Researcher: An arginine stands out from a strand of the target, a CENP-V/GFA domain-containing protein from Micrococcales, facing two acidic side chains of a helical, 90-residue minibinder.

The target is: MPTFIHTKPRARKAHTCCCCGRTIHPGEAYTRGVGLDRGAGAWTYRRCAHCAVAVGYVSGLTTAEEFEDRDLIETWEPDGIAENQVRRNVLQAQWRTPTGVLVPVPVLLHEDPAQPWRPTGIHIPLELL

The starting binder is: MSERDRRLADQAFEGIKRLLIEIDNTPDSADAAERARFDASVAETNRLIAEMRRLASEAPPSEDRDWYLSVANHFAKEVAEIEDEFYANN

Here is the predicted structure of the unmutated complex.
Amino acid sequence: MPTFIHTKPRARKAHTCCCCGRTIHPGEAYTRGVGLDRGAGAWTYRRCAHCAVAVGYVSGLTTAEEFEDRDLIETWEPDGIAENQVRRNVLQAQWRTPTGVLVPVPVLLHEDPAQPWRPTGIHIPLELL
Amino acid sequence: MSERDRRLADQAFEGIKRLLIEIDNTPDSADAAERARFDASVAETNRLIAEMRRLASEAPPSEDRDWYLSVANHFAKEVAEIEDEFYANN
């Protein structure tokens, strides 16, 4: 059973997001984690802020089985335009517009008042560009 | 590994976890007091890593021994990287 240590520092140098592969630039907030498992050992991973939101959303939708971040996104079958844009950004576009501009961090929607802690959607707020 | 040595190694492991979070979150604009605390926390983390290594290295070969050594080696690498990045930005 893996144990994780997570911090959310600002990048002091360039890093590579383990999920989408994009550069995390100095000054950017990101997620740094250490995974610990008796079978797999110890490893460090870094997620850009965009992928941290996306992985968090998708991992809450699916099974209890553990997946690596990119595999989780690859097996996800989203059922809406906004969700498909998120999936495409992780797998292909690396959160950049065709002209190279980094899109805003995706936001979660909480539309079920009976379960306000449970997100009901995810989208990229492109109007903020 | 003896049950006593496992408990001691686990105590070191828990201390390392707390200290890694602390040193990783030290602000880039740390003042002299914060920098001194950072240095002290790095030193204590390295002491705990060495203790974990010592306990494991004295044990007979086993999967537990290998795991504690692997974890200690990884934490040593993480601490060194955090320290290098912190002082590269000064």
């Amino acid at each position: 059973m893996p144990t994780f240590i997570h911090t959310k520092p600002r990048a002091r140098k360039a890093h590579t997001c383990c999920c989408c592969g994009r550069t995390i630039h100095p000054g950017e907030a990101y997620t740094r984690g250490v995974g610990l498992d008796r079978g797999a050992g110890a490893w460090t991973y870094r997620r850009c802020a965009h992928c941290a939101v996306a992985v968090g959303y998708v991992s809450g939708l699916t099974t209890a089985e553990e997946f690596e971040d990119r595999d989780l996104i690859e097996t996800w079958e989203p059922d809406g335009i906004a969700e498909n844009q998120v999936r495409r950004n992780v797998l292909q576009a690396q959160w950049r517009t065709p002209t190279g501009v980094l899109v805003p961090v995706p936001v979660l929607l909480h539309e079920d008042p009976a379960q306000p802690w449970r997100p009901t959607g995810i989208h990229i707020p492109l109007e903020l560009l | 590994m003896s049950e006593r040595d496992r408990r001691l190694a686990d105590q070191a492991f828990e201390g390392i976890k707390r200290l890694l979070i602390e040193i990783d979150n030290t602000p880039d604009s740390a003042d002299a007091a914060e920098r001194a605390r950072f240095d002290a926390s790095v030193a204590e983390t390295n002491r705990l890593i060495a203790e974990m290594r010592r306990l494991a290295s004295e044990a007979p070969p086993s999967e537990d021994r290998d795991w504690y050594l692997s974890v200690a080696n990884h934490f040593a690498k993480e601490v060194a990287e955090i320290e290098d990045e912190f002082y590269a930005n000064n």

How do they fit together?

Modeller: That arginine is target R32, and it forms salt bridges with binder D24 in helix 1 and E78 in helix 3. These helices lie against the target's strands, while the binder loop after helix 1 meets target R12. All structures and effects here come from computation, with none measured in an experiment.

Researcher: What does D28E do in that binder loop?

Modeller: Predicted affinity is about the same. D28 forms a salt bridge with target R12, whereas the longer glutamate only grazes A11 and R12, so that bridge seems dispensable. The starting design stays.

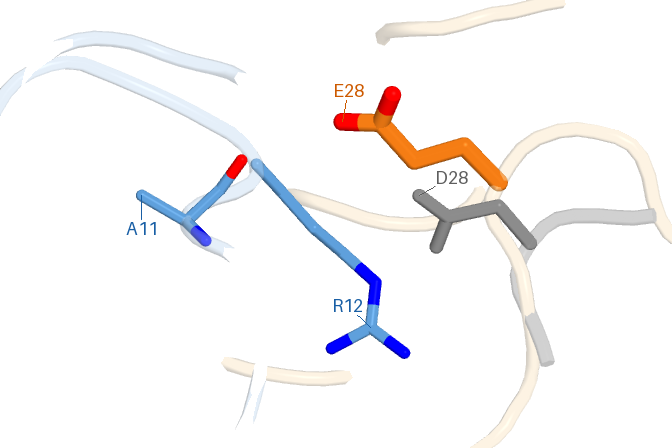
D28E beside target A11 and R12, with the old side chain gray, the new one orange and target residues blue. Only one of the repeated predictions is pictured each time, with dashes for its possible hydrogen bonds; the text counts only contacts that most of the models share.

Researcher: And F86W, near the end of helix 3?

Modeller: Predicted affinity increases. Both rings make only glancing contact with target R12, so the contacts don't explain the gain. This mutant becomes the best design so far.

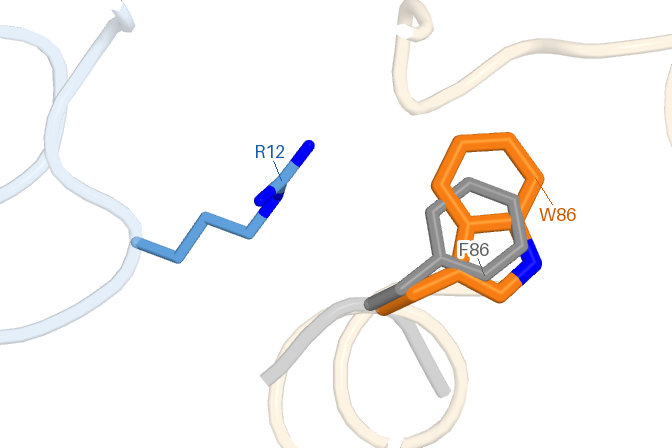
F86W beside target R12.

Researcher: What about S70D with V71W, also in helix 3?

Modeller: This mutant is far less likely to bind, by the model, which finds no reliable placement for it. S70 lightly touches target G41 and A42, and V71 brushes L36. A charge or a bulky ring may fit poorly there, but either mutation could be responsible. Neither is kept.

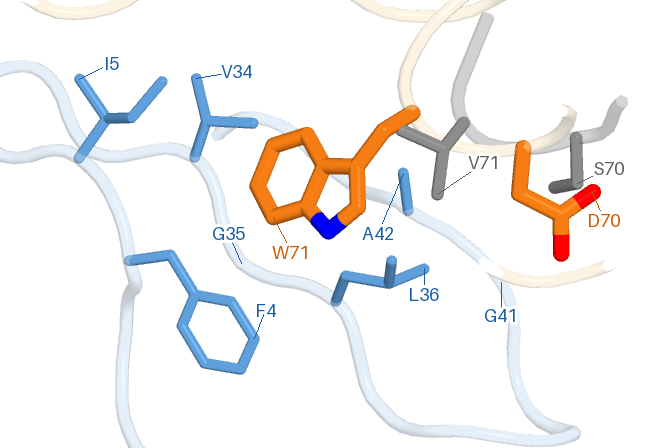
S70D and V71W with target residues including V34, L36, G41 and A42.

Researcher: Does removing a helix 3 charge with D84A matter?

Modeller: Predicted affinity hardly moves. Neither aspartate nor alanine holds a contact with the target, and D84 stays.

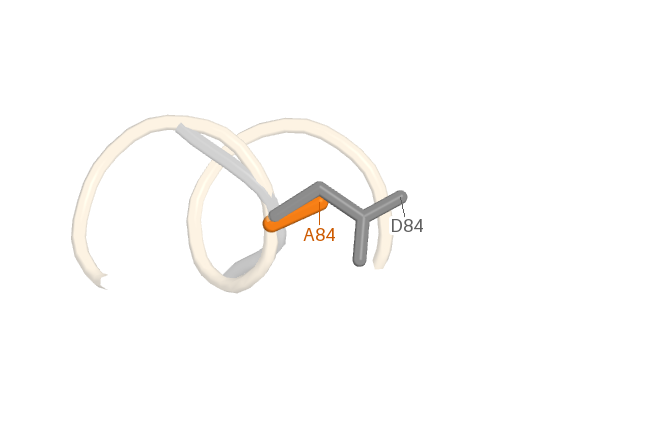
D84A, with no target residue close enough to draw.

Researcher: How about E78Q, opposite the arginine?

Modeller: Predicted affinity decreases. E78 pairs with target R32 and lies against T44, hydrogen-bonding to it. Glutamine is similar in size but only skims R32 and V34, and binder E81 also loses salt bridges to target K13 and R32. The negative charge appears to matter, so E78 remains.

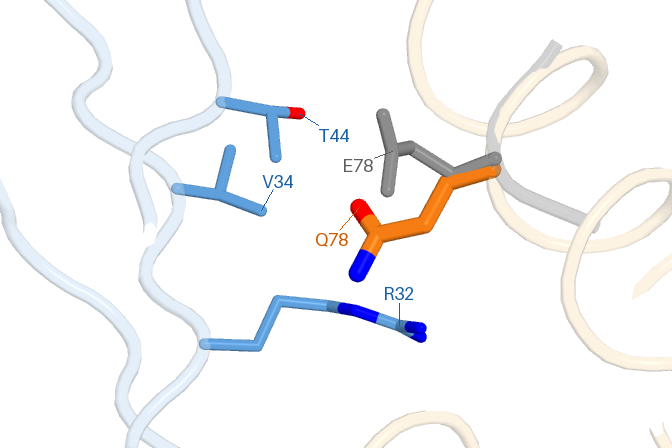
E78Q among target R32, V34 and T44.

Researcher: What happens with N25E, at the end of helix 1?

Modeller: There is a large increase in predicted affinity. Asparagine only brushes target T7, K8 and P9. Glutamate rests against T7 and K8 and hydrogen-bonds to the K8 backbone, probably helped by its extra reach. It joins W86 in the best design so far.

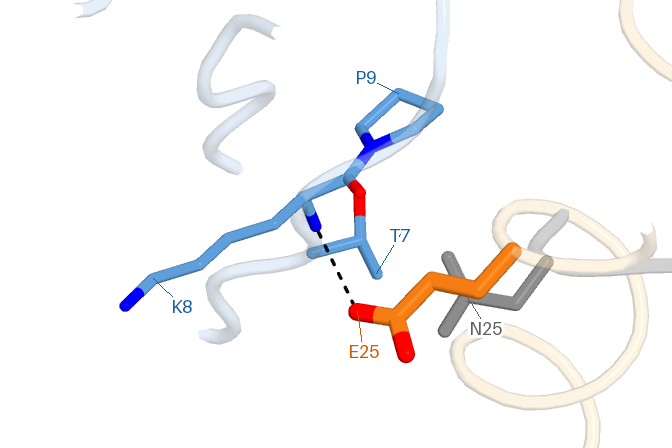
N25E alongside target T7, K8 and P9.

Researcher: And E58Q, in helix 2?

Modeller: It leaves predicted affinity essentially unchanged. Neither side chain engages the target, and the mutation is not carried forward.

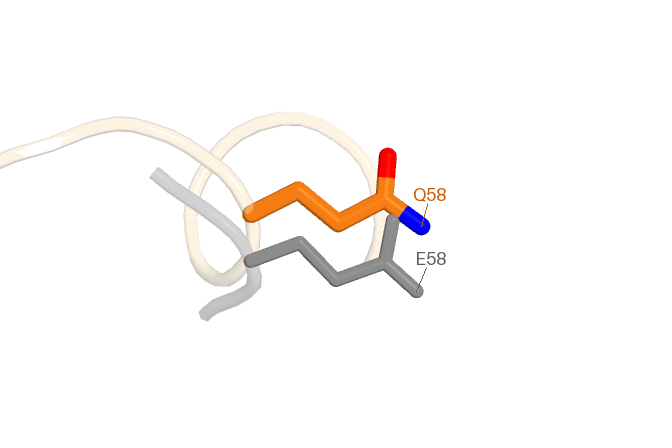
E58Q, with no target residue within drawing range.

Researcher: What does T26I do in the loop?

Modeller: Predicted affinity decreases sharply. The backbone hydrogen bond from position 26 to target R12 survives, but binder D24 loses its salt bridge and backbone hydrogen bond to R12, and E25 leaves target T7. A branched hydrophobic side chain may disturb this loop, though that is an inference. T26 stays.

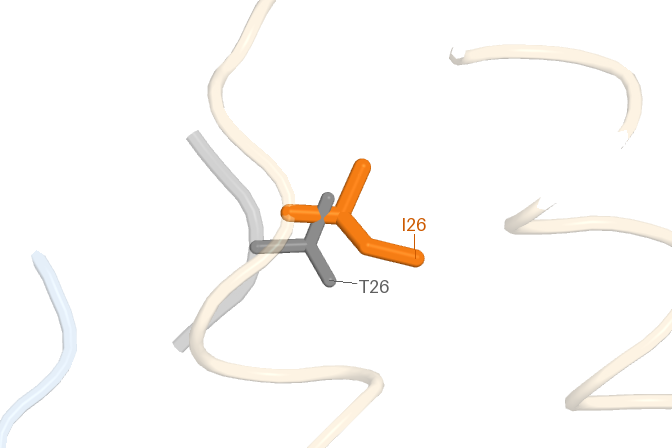
T26I, with no target residue near enough to show.

Researcher: What about E63V, early in helix 3?

Modeller: By the model, the mutant is less likely to bind. Neither residue has a lasting target contact, yet the binder settles differently. Its I21 leaves target I5 and T7, and its D24 no longer rests on T7. Binder D10 gains a salt bridge to target R38, but binder R6 brings a like charge close to that arginine. Why the binder moves is unclear, and E63 is retained.

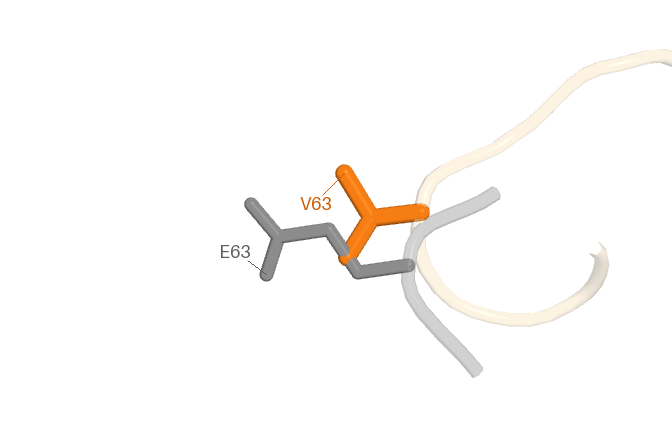
E63V, with the old binder laid onto the new pose and no target residue close enough to draw.

Researcher: Back at position 25, how does E25T fare?

Modeller: Predicted affinity decreases. Threonine keeps none of glutamate's contacts with target T7 and K8, plausibly because it is too short. Binder I21 also loses target I5, and D24 loses its bonds to R12. E25 stays.

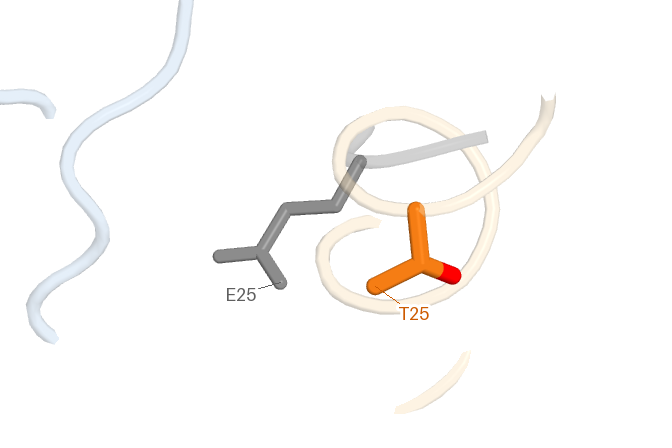
E25T, with the old binder overlaid on the new pose and no target residue in range.

Researcher: And D28L with E81Q, removing two acids?

Modeller: Together they make little difference to predicted affinity. Leucine leans on target R12 in place of the salt bridge. Glutamine trades bridges to target K13, R32 and R46 for a hydrogen bond to R46. Binder T26 loses its bond to R12, while E85 switches its bridge from K13 to R12, which may compensate. Neither mutation is kept.

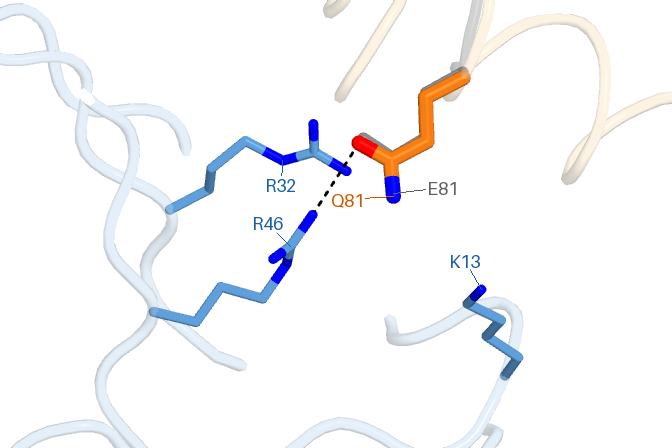
E81Q with target K13, R32 and R46.

Researcher: What about F13S and E25D, both in helix 1?

Modeller: The model makes this mutant much less likely to bind. Serine gives up the hydrophobic contact of F13 with target L36. Aspartate keeps the charge of E25 but loses T7 and K8, merely grazing P9. Binder D24 also loses hydrogen bonds to target T7 and R12. Either shortened side chain could account for the decrease, and both are dropped.

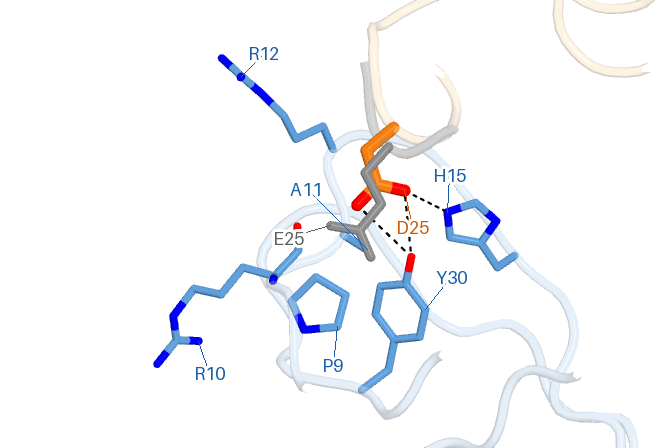
E25D near target P9, R12 and H15, with the old binder laid onto the new pose.

Researcher: How does E78I, a hydrophobic replacement, compare?

Modeller: Predicted affinity decreases steeply. Isoleucine can form neither the salt bridge to target R32 nor the hydrogen bond to T44, and just brushes V34. The binder repositions, bringing its F13 against target T3 and F4 and its R6 near R38, while D24 loses its bonds to R12. This again suggests that position 78 needs its acid, which stays.

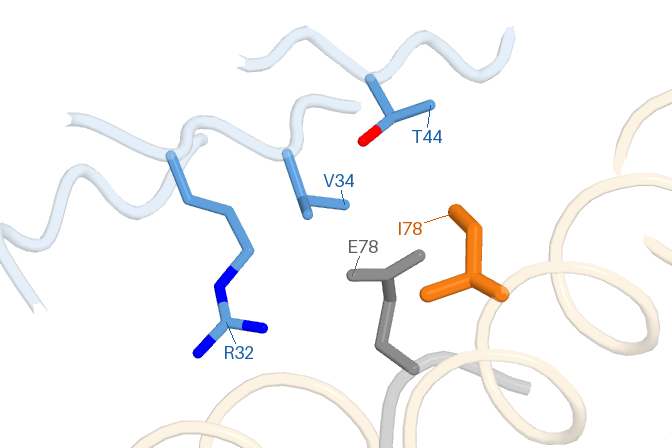
E78I among target R32, V34 and T44.

Researcher: And Y68V with S70T, in helix 3?

Modeller: This mutant is more likely to bind, by the model. Valine gives up tyrosine's faint contact with target R38, and threonine lightly meets A42. Binder V71 now nestles against target L36 and E78 against V34, although I21 loses I5. Helix 3 may sit more snugly, but neither mutation can be credited alone. Both enter the best design so far.

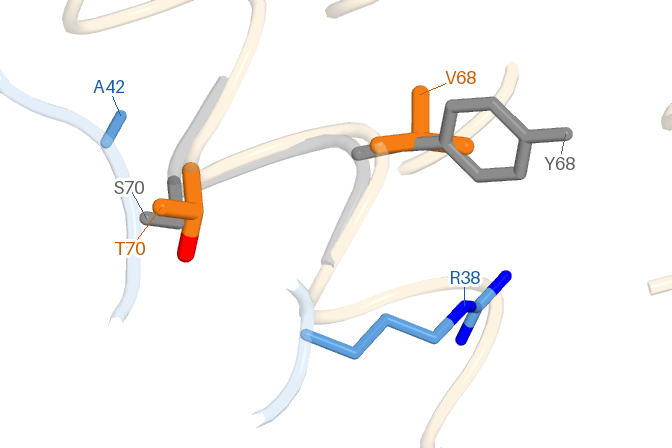
Y68V and S70T with target R38 and A42.

Researcher: What do E25K and E85N do together?

Modeller: They decrease predicted affinity. Lysine loses the hold of E25 on target K8, whose positive charge may repel it. Asparagine gives up the salt bridges of E85 to target K13 and R32, though it hydrogen-bonds to the R12 backbone. Binder D24 loses its bonds to R12 too. Removing acids from such a basic surface is a plausible cause, but the two effects can't be separated. Neither is adopted.

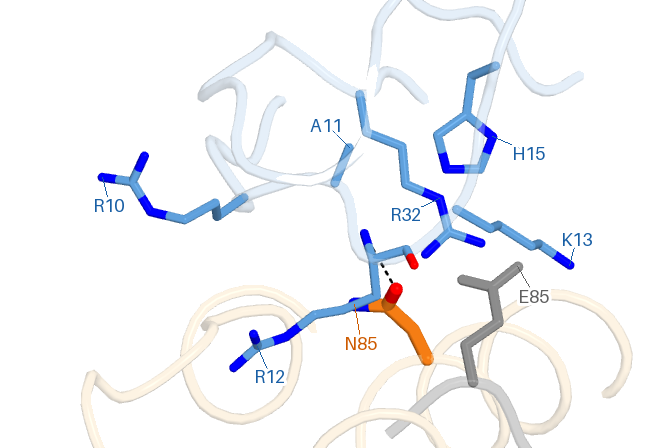
E85N with target residues including R12, K13 and R32.

Researcher: What about L20P, within helix 1?

Modeller: Predicted affinity decreases greatly. Leucine has only a marginal contact with target T7, and proline has none. Proline tends to break helices, which could explain why D24, one turn along, loses its packing against T7 and its bonds to R12. L20 stays.

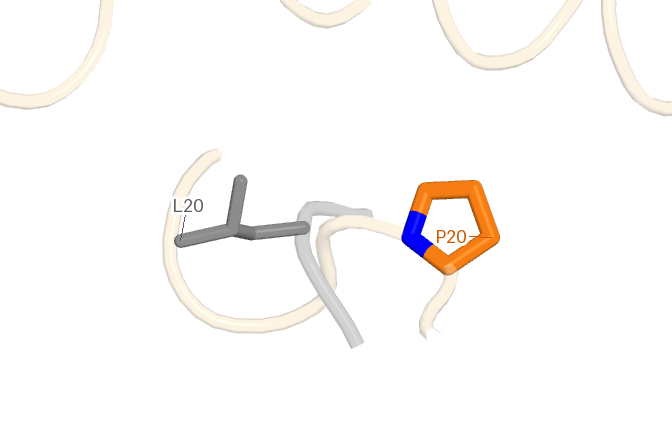
L20P, with the old binder overlaid on the new pose and no target residue close enough to show.

Researcher: And T26K, in the loop?

Modeller: Predicted affinity holds about level. The backbone hydrogen bond to target R12 persists, while binder D24 loses its bonds to R12, just as with isoleucine. That loss alone therefore can't explain the T26I result, and the loop may simply accommodate a flexible, polar side chain better. T26 is kept.

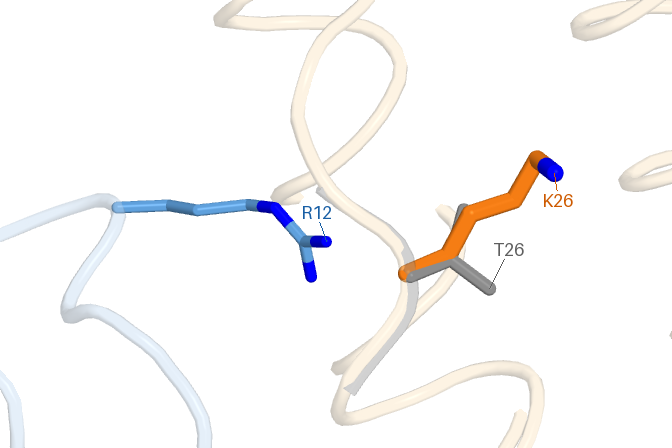
T26K beside target R12.

Researcher: What does D28E do in the current background?

Modeller: Once again, predicted affinity is much the same. Glutamate lies against target R12 without the aspartate's salt bridge, and D28 remains.

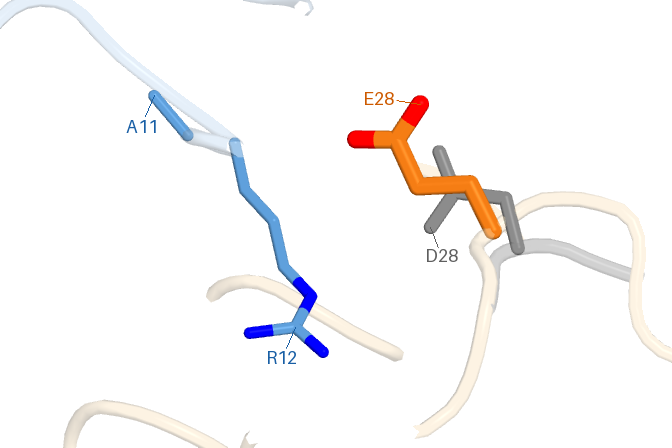
D28E next to target A11 and R12.

Researcher: And T26N with E78F?

Modeller: The decrease in predicted affinity is large. Asparagine loses the backbone hydrogen bond to target R12, and binder D24 loses its bonds there too. Phenylalanine covers target R32, G33 and V34 but gives up the salt bridge to R32 and the hydrogen bond to T44. A new bridge from binder D84 to target K13 doesn't make up for this. The result fits the other mutations of E78, though T26N may contribute. Neither is kept.

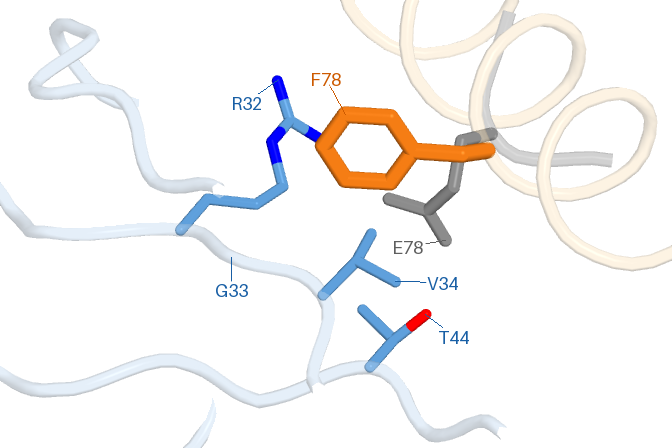
E78F against target R32, G33, V34 and T44.

Researcher: Which design comes out best overall?

Modeller: The one carrying N25E, Y68V, S70T and F86W. Its predicted affinity is far higher than at the start, and its interface is modelled with confidence.

Its sequence is: MSERDRRLADQAFEGIKRLLIEIDETPDSADAAERARFDASVAETNRLIAEMRRLASEAPPSEDRDWVLTVANHFAKEVAEIEDEWYANN

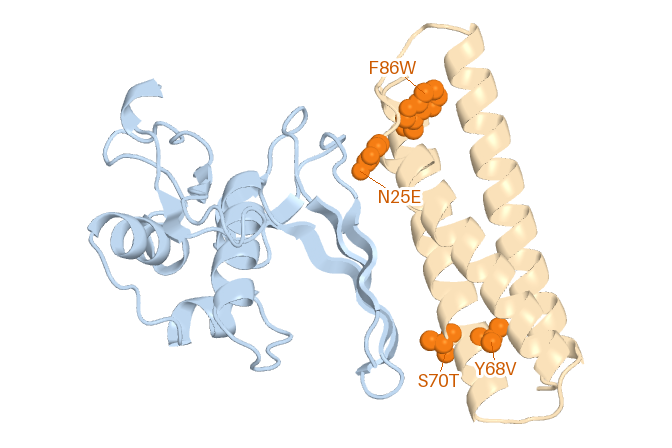
The final complex, with the target pale blue, the binder pale orange and side chains that differ from the start as orange spheres.

Researcher: So what does this target want from a binder?

Modeller: The predictions favor well-placed acids against its basic surface. The clearest cases are binder E78, joining target R32 and T44, and E25, reaching the K8 backbone. Binder D24 bridges target R12 and R32, E85 meets K13 and R32, and D64 pairs with R38, although none is changed alone here. The acids at 28 and 81 seem more replaceable.

Beside these charges, the modelled interface uses hydrophobic side chains: binder F13, W67 and V71 around target L36, F75 on I5, and I21 on T7. Binder H74 adds a hydrogen bond to T44. The predictions also favor W86 and the V68 and T70 pair, for less certain reasons.

They argue against uncharged residues at binder position 78, short side chains at 25, isoleucine at 26, valine at 63, proline within helix 1, and the combination of aspartate at 70 with tryptophan at 71.